User: How can a binder grip a surface where glycines leave backbone exposed among nonpolar and charged side chains? That is the problem at this site on an antibiotic biosynthesis monooxygenase domain-containing protein from Actinomycetes.

Target: MSAVIVVATISPQPGKEDEVRAAILTAIDKVHQEPGCELYALHQSATGNEFVMIEKWETADALKVHGGAPALTELGGAIGGLLAGPLDVKTFTAVPAGDADKGAL

Starting minibinder, 89 residues: SSKDFSKEELKKLYEKYKKQFKKFKEKGDPPYKYEGMLYFSFQYYKQAGIVSKELLKVLVKTAEELAKSSDEEGKEILKEFIKEVKEEL

Predicted starting complex, target first:
Amino acid sequence: MSAVIVVATISPQPGKEDEVRAAILTAIDKVHQEPGCELYALHQSATGNEFVMIEKWETADALKVHGGAPALTELGGAIGGLLAGPLDVKTFTAVPAGDADKGAL
Amino acid sequence: SSKDFSKEELKKLYEKYKKQFKKFKEKGDPPYKYEGMLYFSFQYYKQAGIVSKELLKVLVKTAEELAKSSDEEGKEILKEFIKEVKEEL
């Protein structure tokens, strides 16, 4: 089973960006302790109104566990009512190329 | 396939939802937080392509049980979530 890359986009309601960011930051330490978590890195859009979590999970099973884990369900409870649109989640597998450190997560 | 949930995985998932629900209830959190926890889990599974009919049934069962323990506002919020999940069945 190959590693899974996830790109999750979180779109707060206008004026809720700081509250959403704070809730996500609280979840990060817990997610980093989940089995198979190899990357869970928060990014904010240049315009400030969107967040992207870039994730790497060792296996699809690790992602299955994450989908029901306390860090995610707590986060969903905290911010589910603060979003302007639906949570967007896309999954990928790497297409490694070039330098090993620069060409794959 | 790696996308299928075993019976044991589904039991563990169901128990995790109940445990998180109990935490929200103990804090006096309002019903929209119960829905928020299920919504995020559902969206991850659905959009990541990690869904099965049995997973969707667990989500519906969980939401129905939570609704029984909720006031009228919570029942309505969870009813709308159940409707959304059933569209995937």

Reply: Exposed backbone offers hydrogen bonds and room for close packing, but burying a polar group without a partner costs energy. All structures and binding effects here come from computational prediction rather than laboratory measurement.

User: In the first trial, does the binder with Q43E hold onto the target as well as before?

Reply: Yes, and it is predicted to hold better, so Q43E is carried forward. In binder helix 2, Q43 only grazes target L87, and the glutamate finds no steady partner. Binder S2 also loses its backbone hydrogen bond to target K64. These contacts don't explain the gain.

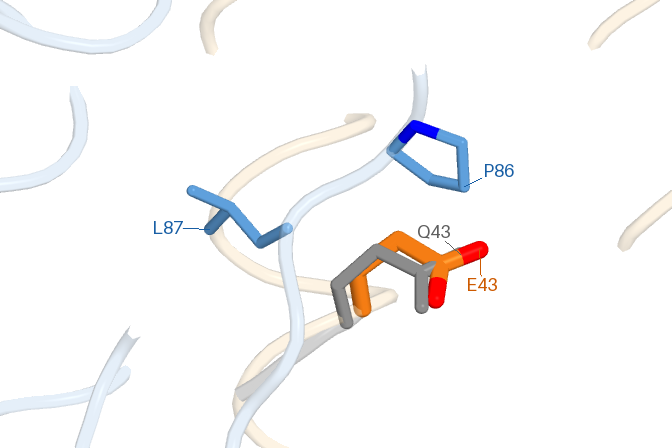
Q43E beside target P86 and L87, with the old side chain gray, the new one orange and target residues blue. Here and below, any dashes link polar atoms that lie close in one sampled model; only those that persist from model to model count as bonds in the text.

User: Does P31A outperform the best design so far?

Reply: No, its predicted binding is far worse. P31 in binder helix 2 has no steady target contact, yet the alanine variant cannot be placed reliably on the target. Proline may help shape the binder, and it stays.

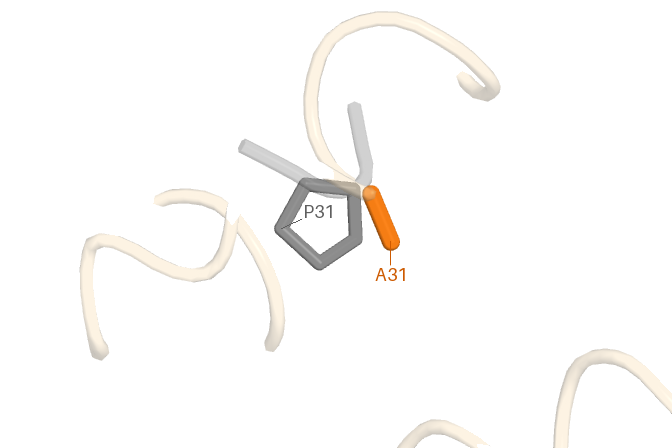
P31A, with no target residue close enough to draw.

User: Do Y14K and S41L together leave binding unchanged?

Reply: No, computed binding drops sharply, and the pair is discarded. Neither residue at position 14, in binder helix 1, steadily contacts the target. In helix 2, S41L trades a hydrogen bond to the target's G67 backbone for packing against L72, while binder D4 loses its backbone bond to target K64. Removing the tyrosine might disturb the binder's fold, but this trial cannot separate the substitutions.

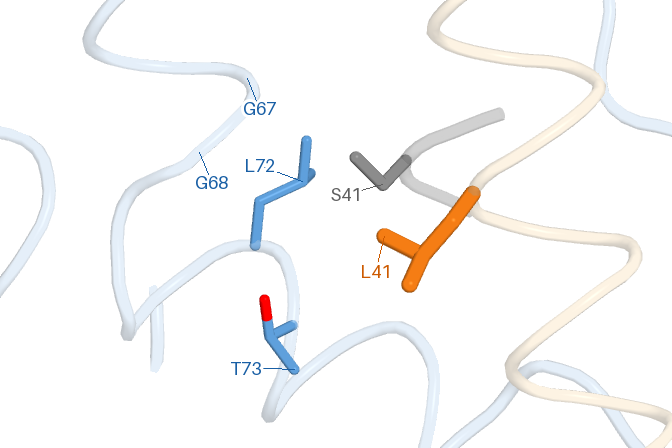
S41L with target G67, G68, L72 and T73.

User: True or false: K16L with S41L would cost some binding.

Reply: False; the design gains predicted binding, and both are carried forward. In binder helix 1, K16 only brushes target V65 and G68, whereas leucine rests against P70 and T73. Binder L41 gives up serine's hydrogen bond to cover target L72 and T73. Both leucines plausibly bury nonpolar surface. Since S41L appears in both pairs, Y14K becomes the likelier cause of the previous drop.

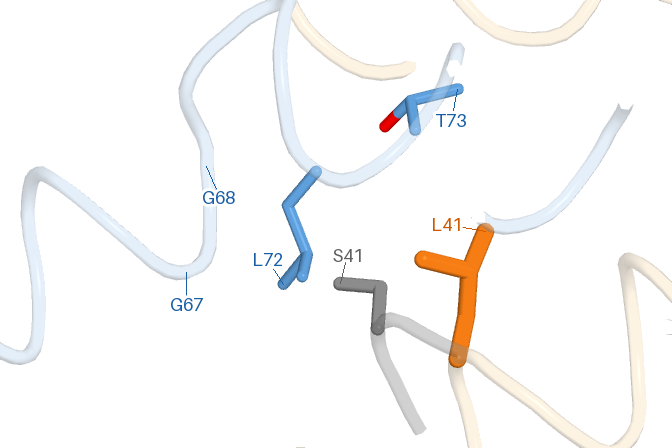
S41L near target G67, G68, L72 and T73.

User: Tell me whether Y32M with Y45V binds better or worse than the best design so far.

Reply: Worse, by prediction, so both helix 2 tyrosines stay. Binder Y32 lies against target G81, and Y45 covers target G67 and hydrogen-bonds to its backbone. The replacements scarcely reach those glycines. Broad rings may suit such flat patches, though each substitution's share is unknown.

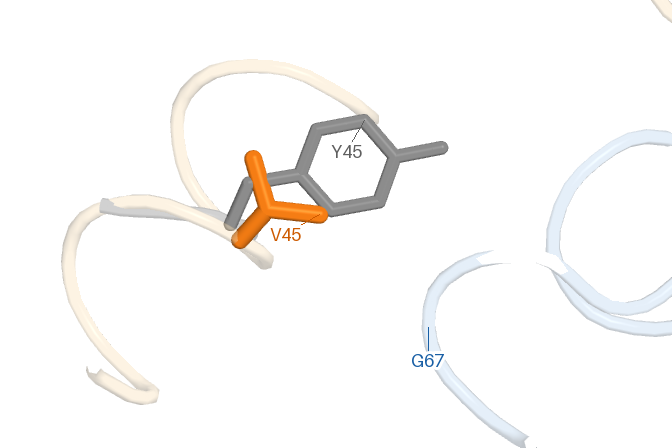
Y45V beside target G67.

User: Does the variant with D4H and Y44L hold on as well?

Reply: No, it is expected to hold less well, and neither is kept. D4H, in the binder's opening loop, loses the backbone hydrogen bond to target K64. Y44 in binder helix 2 hydrogen-bonds to target E55 and H66 and nestles among H66, L72, L87 and V89. Leucine, shorter and without a hydroxyl, retains only L72 and L87.

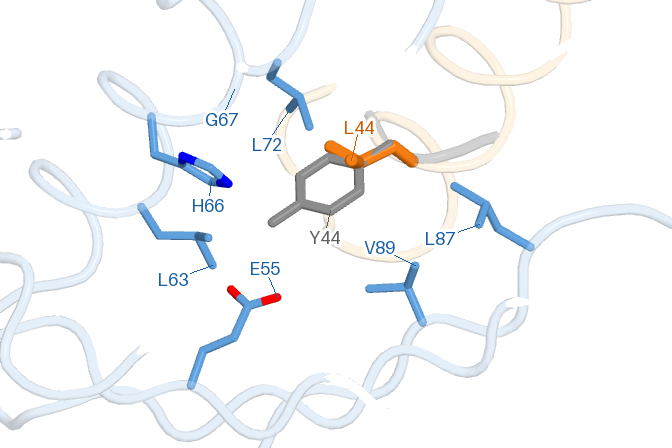
Y44L among target E55, H66, L72, L87 and V89.

User: Does V60I outperform the best design so far?

Reply: No, they perform alike in the prediction, and valine stays. This position in binder helix 3 has no steady target contact with either of these similar side chains.

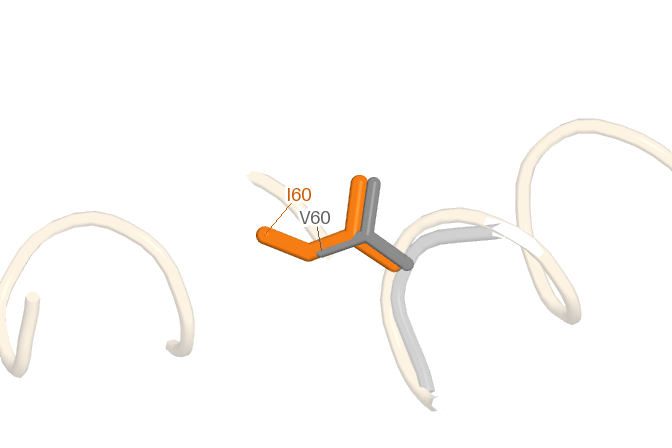
V60I, with no target residue near enough to show.

User: Does F5K leave binding unchanged?

Reply: No, modelled binding goes down, so F5 remains. From the binder's opening loop, its ring leans on target K64 and G68, while lysine makes no lasting contact. Target K64 also loses its hydrogen bond with binder D4 and its salt bridge with binder E9, suggesting that the ring helps position this segment.

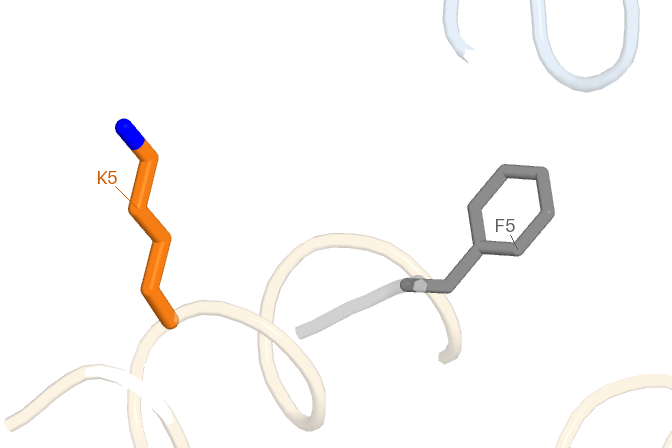
F5K, with the old binder laid onto the new pose and no target residue close enough to draw.

User: True or false: Y44H with Y45K would cost some binding.

Reply: True, the predicted loss is large, and the pair is dropped. Binder H44 touches only target L72, giving up the hydrogen bonds to E55 and H66 and the rest of tyrosine's packing. Binder K45 still bonds to the target's G67 backbone but no longer lies against it. That bond apparently cannot make up for losing both tyrosines.

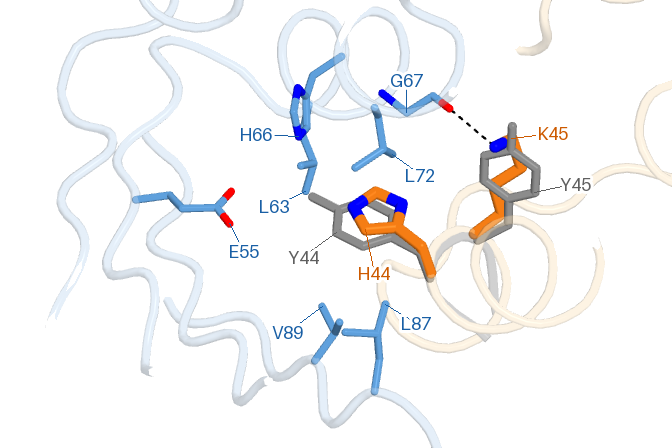
Y44H and Y45K with target E55, H66, G67, L72, L87 and V89.

User: Tell me whether L16K with Q20E leaves binding better or worse.

Reply: Worse, as computed, so neither helix 1 substitution is kept. Binder K16 preserves the contacts with target P70 and T73 and adds a salt bridge to E74. However, binder E20 puts a negative charge beside that same glutamate, where Q20 is neutral. Repulsion, or the cost of partly burying lysine, may outweigh the bridge.

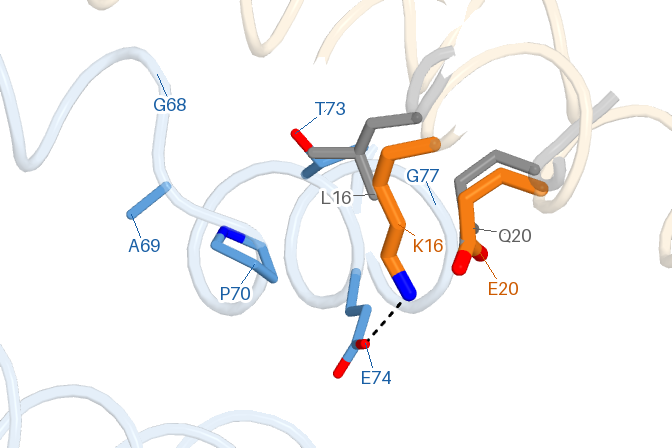
L16K and Q20E facing target P70, T73 and E74.

User: Does the K3F variant hold on as well as before?

Reply: No, its predicted hold is weaker, and K3 stays. This binder loop lysine just skims target K64, whereas phenylalanine settles against target A60 and D61. The added contacts don't explain the loss.

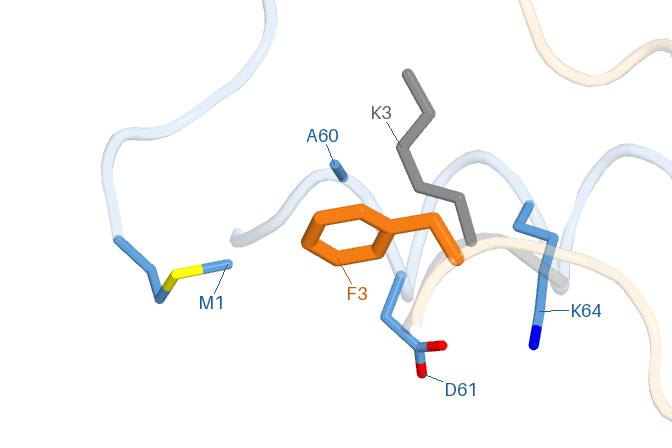
K3F near target A60, D61 and K64.

User: Does E43R outperform the best design so far?

Reply: No, expected binding is about equal, and E43 stays. In the current design, binder E43 rests against target P86, and arginine does likewise. The sign of the charge seems to matter little here.

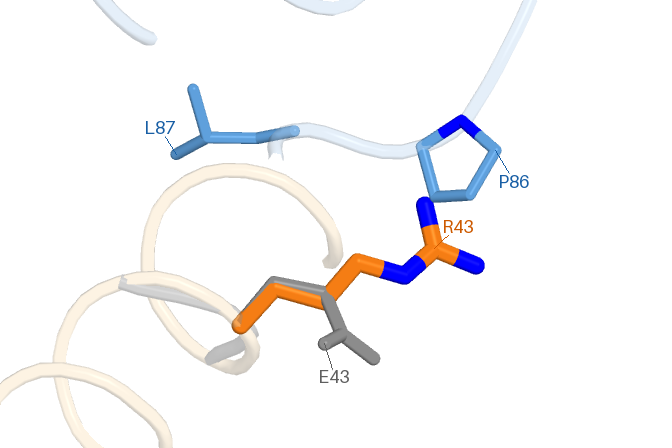
E43R beside target P86 and L87.

User: Do F5Y and Q47F leave binding unchanged?

Reply: No, predicted binding falls, and both are set aside. Q47 in binder helix 2 hydrogen-bonds to the backbone of target L87 and V89 and touches D88. Phenylalanine cannot form those bonds and only packs against V89. Binder Y5 gains a bond to the target's K64 backbone but leaves G68, and binder D4 loses its bond to K64. Either substitution could contribute.

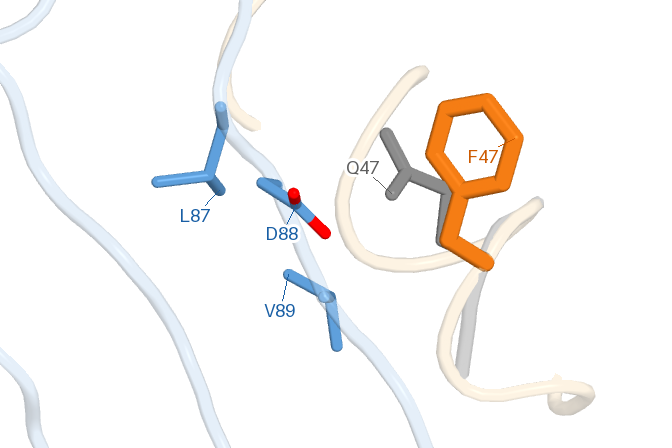
Q47F alongside target L87, D88 and V89.

User: True or false: L41Q would cost some binding.

Reply: True, much of the computed binding is lost, so L41 stays. Glutamine keeps contact with target T73 and bonds to the G67 backbone, as the starting serine does, but loses leucine's contact with L72. This single substitution suggests that nonpolar packing here is worth more than that hydrogen bond.

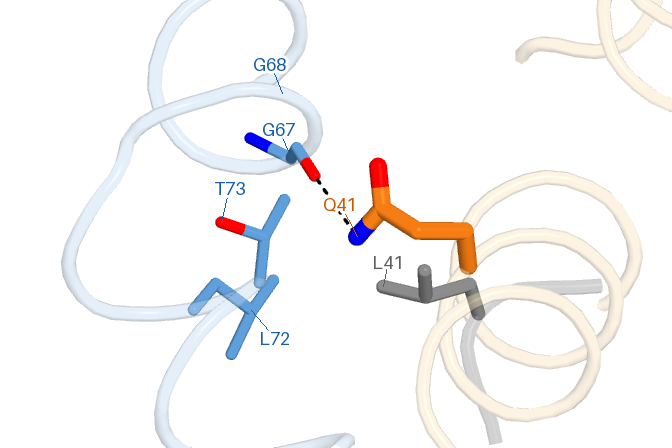
L41Q with target G67, G68, L72 and T73.

User: Tell me whether Y17F with F24M binds better or worse than the best design so far.

Reply: Better, in the prediction, and both helix 1 substitutions are carried forward. Binder position 17 still meets target T73, and position 24 still meets target G77. T73 gains contact with binder Q20 and loses it with L41. The fit may shift subtly, but the contacts give no clear explanation, and neither substitution can take the credit alone.

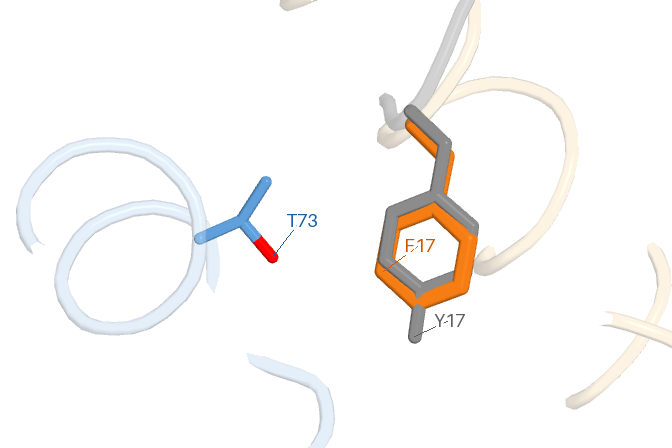
Y17F beside target T73.

User: Does the M37L variant hold on as well as that design?

Reply: Yes, it is predicted to hold just as well, and M37 stays. In binder helix 2, both side chains cover target G76 and G77. Leucine adds target T73, while binder L41 loses target L72, so the changes may cancel.

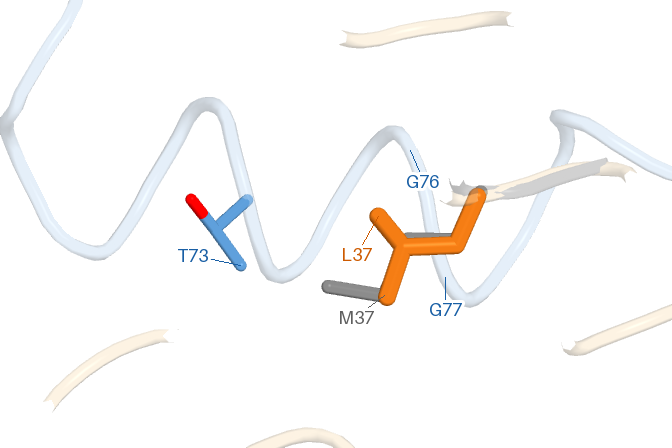
M37L with target T73, G76 and G77.

User: Which design is best overall?

Reply: The one carrying K16L, Y17F, F24M, S41L and Q43E. It is predicted to bind far better than the start, with a confidently modelled interface.

Final design: SSKDFSKEELKKLYELFKKQFKKMKEKGDPPYKYEGMLYFLFEYYKQAGIVSKELLKVLVKTAEELAKSSDEEGKEILKEFIKEVKEEL

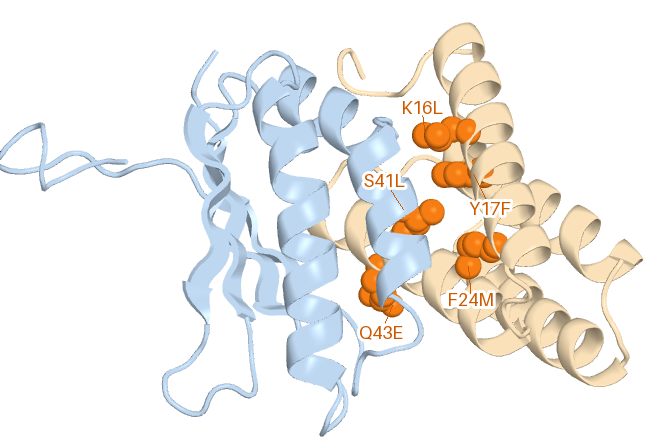
The final complex, with the target pale blue, the binder pale orange and side chains that differ from the start as orange spheres.

User: What does this target want from a binder?

Reply: The predictions favor nonpolar cover for its glycine-rich helical face. The clearest evidence supports binder L41 against target L72, and binder F5 against target K64 and G68. Binder F40, never varied, spans target L72, L75, I79 and L87.

Paired trials suggest keeping tyrosines at binder positions 32, 44 and 45, and glutamine at 47 to bond with the target's backbone. They also favor nonpolar residues at 16, 17 and 24, along target P70, T73 and G77. Binder position 37 accepts methionine or leucine, and 43 takes either charge.

The predictions argue against glutamine at binder position 41, lysine at 5, phenylalanine at 3 and, less certainly, smaller residues at 44 or a negative charge beside target E74. They also favor leaving binder P31, and probably Y14, in place, even though neither steadily touches the target.